# Designing a nanobody against an IrrE N-terminal-like domain-containing protein

Our target was an IrrE N-terminal-like domain-containing protein from Clostridia: MTYIREAEKIANKYNTRNPVEIAKNMDISVVYLPFDELYGMACSLGKYRLIGVNSGLDEPIQRLVIAHELGHFVLHPEGNFFFILNETMFYSKFEYQANMFAIGLCYGEEVARYDYVREIASGKIENLCKIL

Our starting nanobody, numbered sequentially along the chain, was: QVQLQESGGGLVQAGGSLRLSCAASAAISRAVFVGWYRQAPGKERAAAAAAIGSSFTLAADSVKGRFTISRDNAKNTVYLQMNSLKPEDTAVYYCAAEWYRRGGQPYWGQGTQVTVSS

Here is the predicted structure of the unmutated complex.
């Protein structure tokens, strides 16, 4: 899929799959905030680009959320995006694309080819931690 | 159907201060993003300051140290404190807020004019 290929390009460009390191290399600030109803968000303010990540999530989930929000900056460069807790992706193709980007970034293109992985990407992001 | 209404704009001399207010018809404590944007004549609307979640604030480089965004949840109001004003701060200032559960789109106020004379 195109989204997974874009994630592979980013991983190769920065020679890492670690979303925190990639954000640093892209000059995107990562902040940890006590969100009540979000996994995270992608936001721009003038020249500043920012990923807010829910500080109440376990660290592996936080890394996947950061990768998801990086997907918005790579795939959807305009606007603010909110990653909502406990919501399915059926009404937002952009959020599904960001999940697929996150899978490609964190786990690689080979893992992202499996049909069950795409099904997990349509559900809760916590389930992505179970792939590996 | 959230309404935002700005007030507090006007004419001020360079070096002066002004506080803008934005009254909201929905609970500001539940807004995930609140921001102040400005549009100078002939220019595109640009972000000036924002607050994300309950405590994180940002300001554009051009106003950092001079503009401070805040909110008063009891009064359901967002503020922009503008100090050390310069003629280049002359613009229409817009309040914006996003409640992801209210349709996922930002709501905008009507704008308030700020004019800084030299």
């Amino acid at each position: 899929m195109t989204y997974i290929r874009e994630a592979e390009k980013i991983a190769n460009k920065y020679n890492t799959r670690n979303p925190v390191e990639i954000a640093k290399n892209m000059d995107i600030s990562v902040v940890y905030l006590p969100f009540d109803e979000l996994y995270g968000m992608a936001c721009s303010l003038g020249k500043y680009r920012l990923i807010g990540v829910n500080s109440g999530l376990d660290e592996p989930i936080q890394r996947l959320v950061i990768a998801h929000e990086l997907g918005h900056f790579v795939l959807h460069p305009e606007g603010n995006f909110f990653f909502i807790l406990n919501e399915t992706m059926f009404y937002s193709k952009f959020e599904y694309q960001a999940n697929m980007f996150a899978i490609g970034l964190c786990y690689g293109e080979e893992v992202a080819r499996y049909d069950y992985v795409r099904e997990i990407a349509s559900g809760k992001i916590e389930n992505l931690c179970k792939i590996l | 159907q959230v309404q935002l209404q700005e007030s507090g704009g006007g004419l001020v001399q360079a070096g002066g201060s002004l506080r803008l207010s934005c009254a909201a018809s929905a609970a500001i404590s539940r807004a995930v993003f609140v921001g102040w944007y400005r549009q100078a004549p002939g220019k595109e609307r640009a972000a000036a300051a924002a607050a994300i979640g309950s405590s994180f604030t940002l300001a554009a480089d051009s106003v950092k140290g001079r503009f401070t965004i805040s909110r008063d949840n009891a009064k359901n109001t967002v503020y922009l404190q503008m100090n050390s004003l310069k003629p280049e701060d002359t613009a229409v200032y817009y309040c914006a807020a996003e409640w992801y559960r209210r349709g996922g789109q930002p709501y905008w106020g009507q704008g308030t004019q700020v004019t800084v004379s030299s």

However plausible they seem, the structures and binding effects here were all predicted, never measured.

## Design 1: V32W and G53L

We began with two replacements in the binder, V32W in CDR1 and G53L in CDR2. The prediction was that this variant might well bind less tightly than the running best, our starting nanobody. V32 had rested against target L38 and F82, while G53 grazed target F35. The variant could not be placed reliably, so crowding by either larger side chain was only a guess.

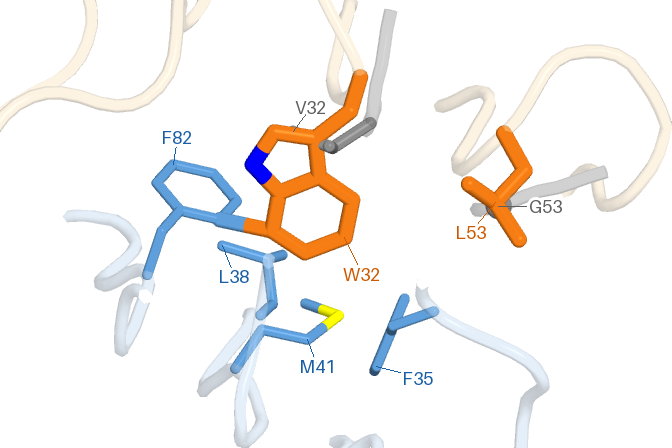
V32W and G53L are shown with old side chains in gray, new ones in orange, and target F35, L38, M41 and F82 in blue. Here and below, any dashes link polar atoms that lie close in one sampled model; only those that persist from model to model count as bonds in the text.

## Design 2: G53V and F56Y

For the variant with G53V and F56Y, both in CDR2, the predicted affinity declined. G53 had sat at the edge of target F35, and F56 on a hydrophobic patch formed by target V31, L33 and L50. No dependable complex emerged, and this design alone could not separate the added branch from the added hydroxyl.

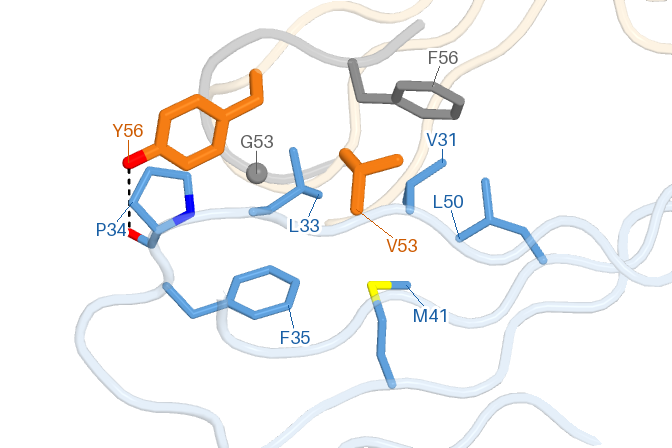
G53V and F56Y appear with target V31, L33, F35 and L50.

## Design 3: F56L

With F56L alone, the running best was expected to remain the better binder. Leucine kept the position hydrophobic, but perhaps could not cover target V31, L33 and L50 as the broad phenyl ring had. Its own contacts stayed uncertain.

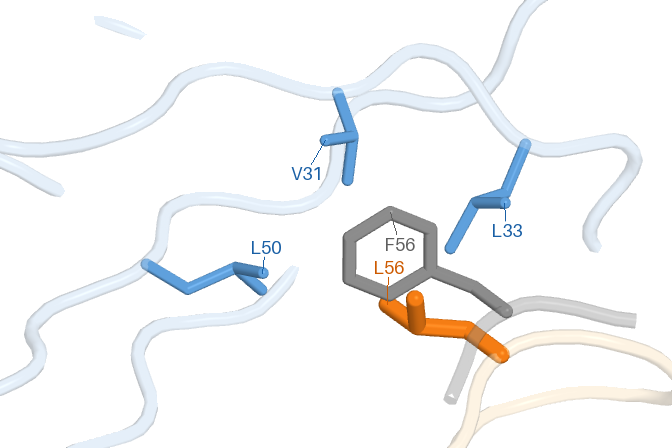
F56L is shown beside target V31, L33 and L50.

## Design 4: F33L

Variant F33L, in CDR1, behaved in the predictions as an improved binder. The phenylalanine had touched target C43; leucine kept that contact and reached target L45 too, suggesting that a branched side chain fitted this strand better. Meanwhile, binder L58 took over from D61 in leaning against target Y48. We carried F33L forward.

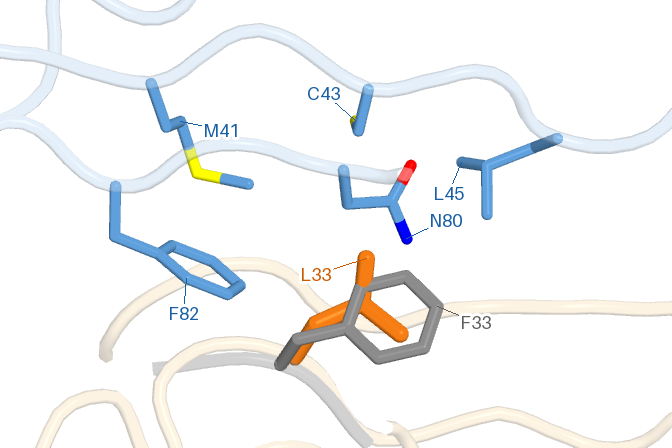
F33L is drawn with target M41, C43, L45, N80 and F82.

## Design 5: L33D

When the binder acquired L33D at that same position, the modelled complex became far less stable. Leucine had lain against target C43 and L45, whereas the aspartate variant found no convincing placement. Burying a charge on such a nonpolar surface probably cost too much, so leucine stayed.

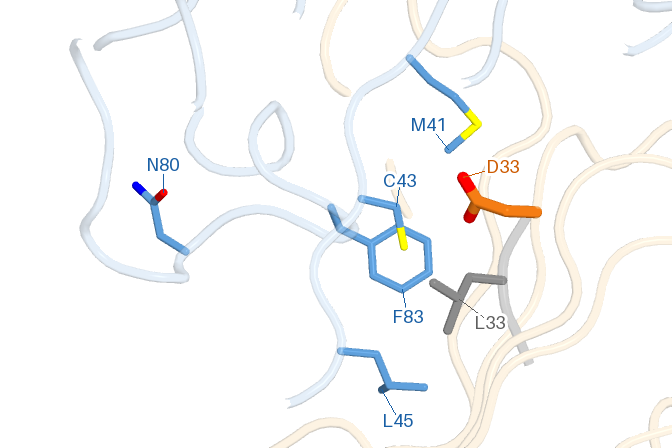
L33D appears with target M41, C43, L45 and N80.

## Design 6: L58F and Y100L

Taken together, L58F in CDR2 and Y100L in CDR3 gave a variant that, by prediction, might well bind more tightly than the running best. F58 met target L45 and Y48, as leucine had. L100 stayed against target E37, L38 and F82, but gave up tyrosine's hydrogen bond to E37 and its contact with I84. Those changes did not explain the gain or say which replacement earned it. We kept both.

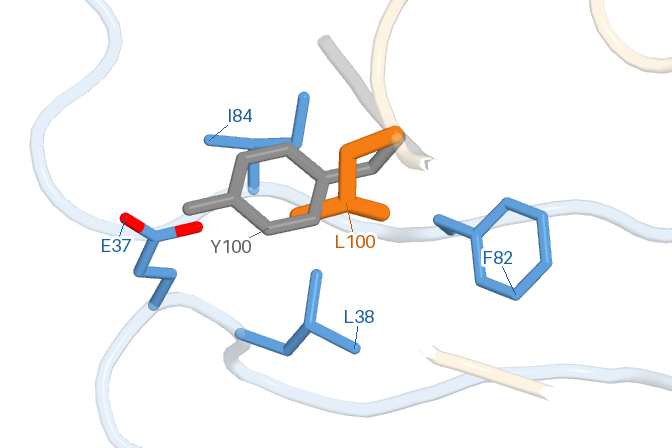
Y100L is shown among target E37, L38, F82 and I84.

## Design 7: F58E and R101P

For the variant with F58E in CDR2 and R101P in CDR3, computed affinity fell sharply. F58 had covered target L45 and Y48, while R101 touched target I84 and formed a salt bridge with target E87. No reliable arrangement was found. Glutamate may have been too polar for its site, and proline could not supply a salt bridge.

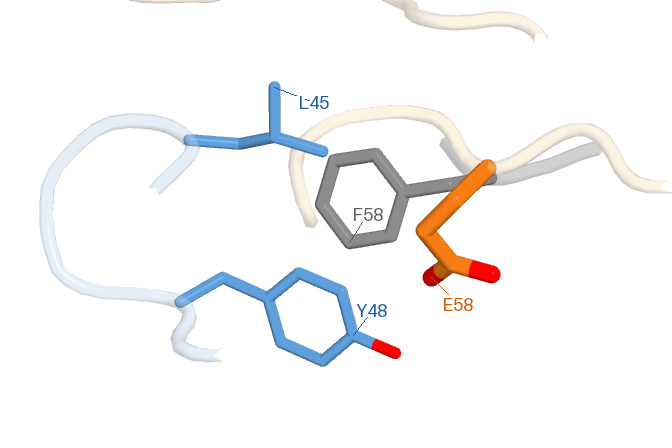
F58E is drawn beside target L45 and Y48.

## Design 8: V32L and S55Y

With V32L in CDR1 and S55Y in CDR2, the running best was roughly matched in predicted binding. L32 added target L38 to valine's contact with F82. Y55 lay across target L33, P34 and F35, where serine had only skimmed L33 and P34. More contact brought no clear benefit, and we kept neither replacement.

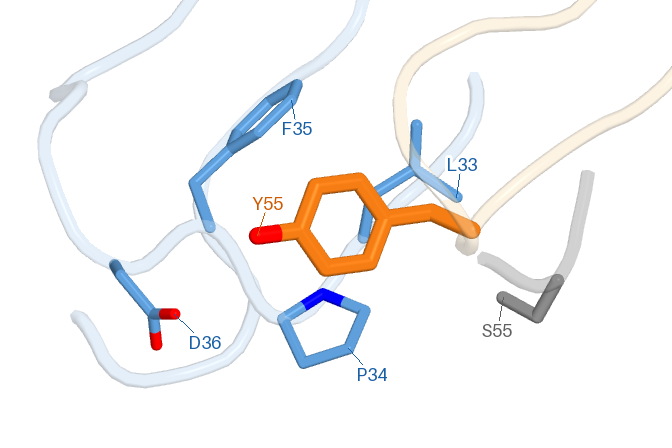
S55Y appears with target L33, P34, F35 and D36.

## Design 9: F58V and E98L

The variant combining F58V in CDR2 with E98L in CDR3 was modelled as a severely compromised binder. F58 had rested on target L45 and Y48; E98 had hydrogen-bonded to target N80 and touched F82. The new contacts were unresolved, but valine's shorter reach or leucine's lack of a polar group could have been responsible.

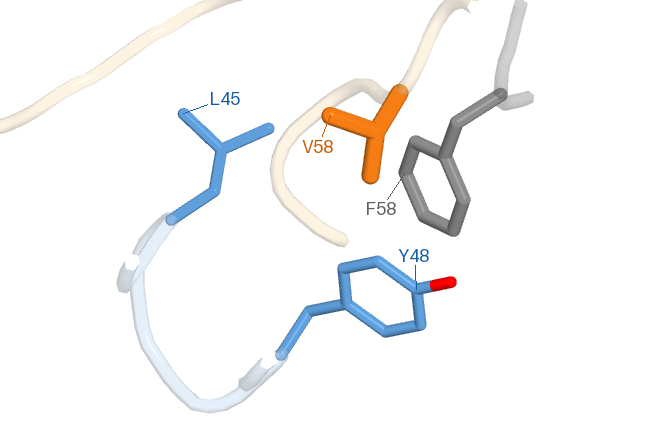
F58V is shown with target L45 and Y48.

## Design 10: F56Y

When the binder acquired F56Y alone, the complex was predicted to be about as stable as before. Tyrosine still covered target V31, L33 and L50, so the patch seemed to accept either ring. Binder D61 gained packing and a backbone hydrogen bond with target Y48, while binder R101 lost its salt bridge to target E87. This cast suspicion on G53V in design 2, although the background had since changed. We retained F56.

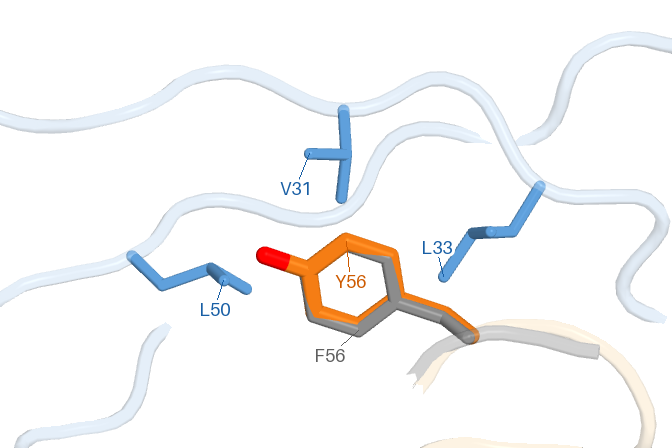
F56Y is drawn with target V31, L33 and L50.

## Design 11: L100F

Taken alone, the CDR3 replacement L100F might well weaken binding, according to the prediction. Phenylalanine kept leucine's contacts with target E37, L38 and F82 and added I84, and binder R30 gained a salt bridge to target E37. These additions did not account for the decline. L100 stayed.

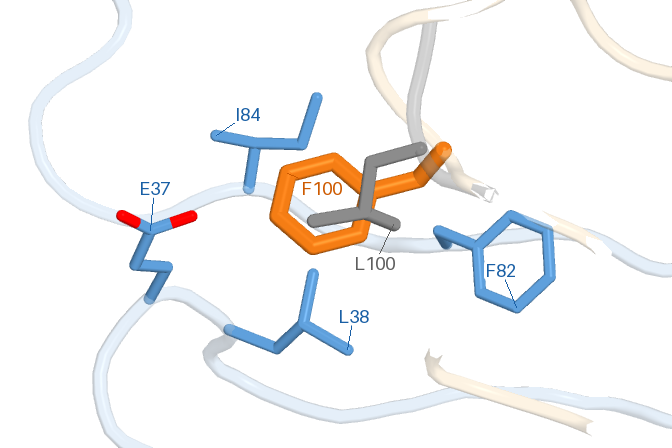
L100F appears among target E37, L38, F82 and I84.

## Design 12: I52Y

For the I52Y variant, in CDR2, the predicted affinity dropped. Isoleucine had nestled among target L33, F35, M41 and L50. Tyrosine held on to M41 and L50, but exchanged target L33 and F35 for L45. The long ring probably fitted this hydrophobic site less well than a compact, branched side chain.

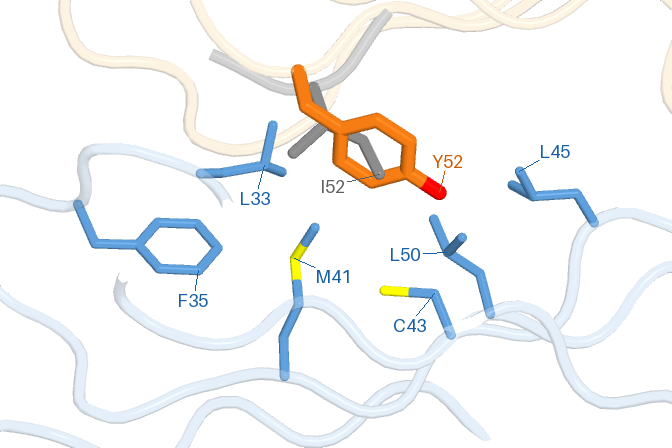
I52Y is shown with target L33, F35, M41, L45 and L50.

## Design 13: F56S and L100F

Against F56S combined with L100F, the running best was expected to be much the better binder. F56 had covered target V31, L33 and L50, and L100 had met target E37, L38 and F82; the variant had no trustworthy binding mode. Since L100F alone had done less harm, removing the ring at 56 likely deepened the loss.

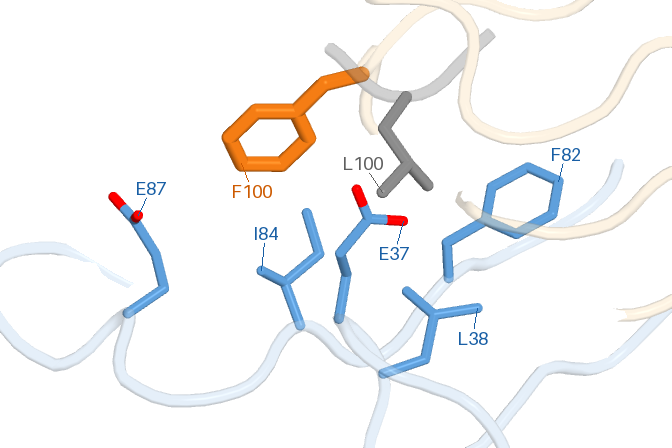
L100F is drawn with target E37, L38, F82, I84 and E87.

## Design 14: E98N and G104P

The variant with E98N and G104P, both in CDR3, behaved in the predictions as a greatly improved binder. N98 preserved glutamate's hydrogen bond to target N80 and its contact with F82, and also settled against N80. G104 had made no lasting contact, but P104 met target G79 and F81, and its backbone hydrogen-bonded to that of target N80.

Elsewhere, binder R30 gained a salt bridge to target E37, and binder L33 picked up packing against target C43 and N80. Proline may have steadied the loop while the shorter, neutral asparagine let it approach, but neither was tested alone. We carried both forward.

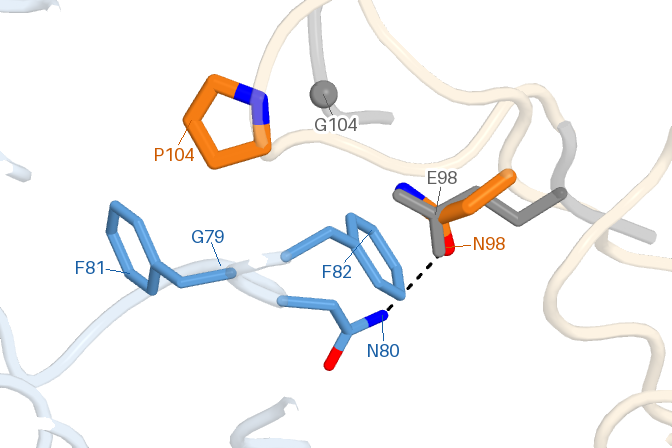
E98N and G104P appear with target G79, N80, F81 and F82.

## Design 15: S55T and F58H

When the binder acquired S55T and F58H in CDR2, the modelled complex stayed about as stable. S55 had rested on target P34, whereas T55 only brushed target L33 and P34. Histidine kept phenylalanine's contacts with target L45 and Y48, suggesting that another flat ring could serve there. The running best was unchanged.

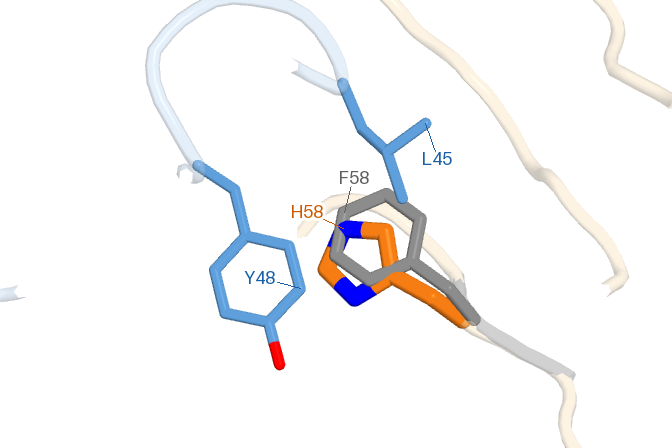
F58H is shown beside target L45 and Y48.

## Design 16: F56M and P106L

Taken together, F56M in CDR2 and P106L in CDR3 gave a variant that, as computed, might well bind far less tightly. Methionine still reached target V31, L33 and L50, and position 106 still only grazed target N80. However, binder L33 lost target N80, and binder I52 lost target L33 and F35. Either replacement might have disturbed the wider fit.

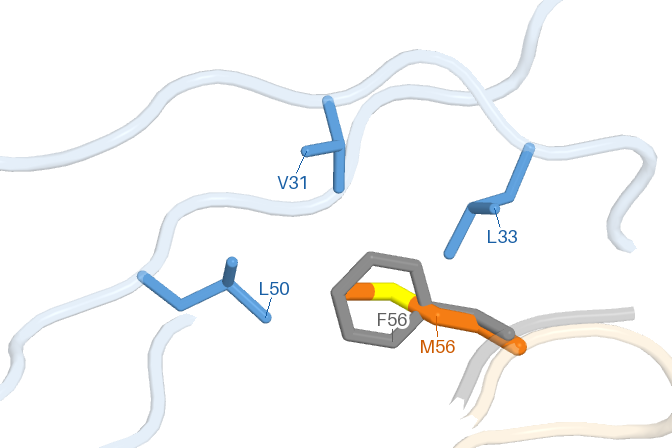
F56M is drawn beside target V31, L33 and L50.

## Design 17: I52Y and L100Y

For the variant with I52Y and L100Y, predicted affinity declined steeply. I52 had sat against target L33, F35 and M41, and L100 against target E37, L38 and F82. The tyrosines could not be positioned with confidence, but the result agreed with designs 11 and 12, where a ring at either site had been unfavorable.

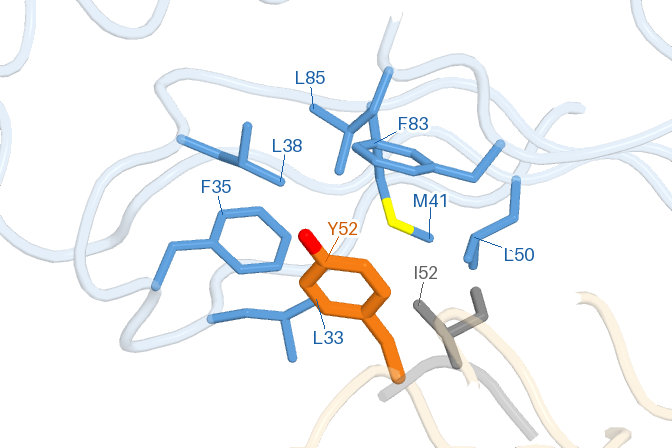
I52Y appears among target L33, F35, M41 and L50.

## Design 18: P106L

With P106L alone, the running best was expected to remain by far the better binder. Both proline and leucine scarcely reached target N80. Yet binder L33 lost its contact with N80, binder N98 lost its hydrogen bond to it, and binder R101 left target I84. Proline probably supported the shape of CDR3. This replacement could also have accounted for design 16, leaving the effect of F56M unknown.

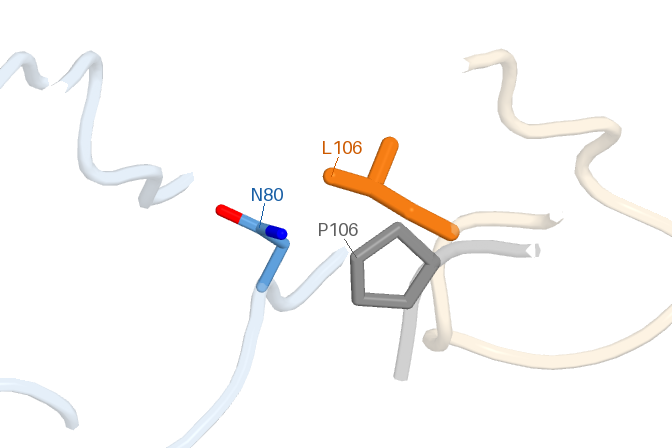
P106L is shown with target N80.

## What this target wanted from a binder

The overall best was design 14, which carried F33L, L58F, E98N, Y100L and G104P and was predicted to bind far better than the start.

Its sequence was: QVQLQESGGGLVQAGGSLRLSCAASAAISRAVLVGWYRQAPGKERAAAAAAIGSSFTFAADSVKGRFTISRDNAKNTVYLQMNSLKPEDTAVYYCAANWLRRGPQPYWGQGTQVTVSS

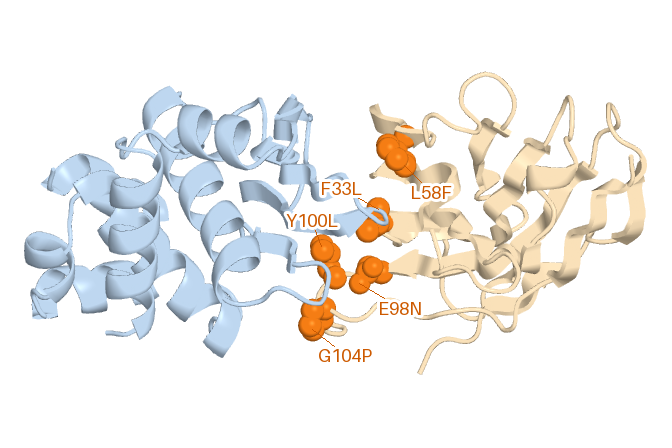
The whole final complex is shown with the target in pale blue, the binder in pale orange, and side chains that differ from the start as orange spheres.

So what should we take away? Along the target's strands, the predictions favored hydrophobic side chains of the proper shape. They preferred leucine at binder position 33, against target C43, and isoleucine at 52, against target L33, F35 and M41. Rings suited binder position 56, where phenylalanine or tyrosine covered target V31, L33 and L50, and apparently 58, where phenylalanine or histidine met target L45 and Y48.

In CDR3, the predictions favored leucine at 100 against target E37, L38 and F82, the pairing of N98 and P104 around target N80, and proline at 106 despite its minimal contact.

They disfavored aspartate at binder position 33, tyrosine at 52, leucine or serine at 56, phenylalanine at 100 and leucine at 106. Larger residues at 53, glutamate or valine at 58, V32W, E98L and R101P fared poorly only in pairs, so those warnings were less certain. Above all, extra contacts did not guarantee better predicted binding; fit and loop shape seemed to matter more.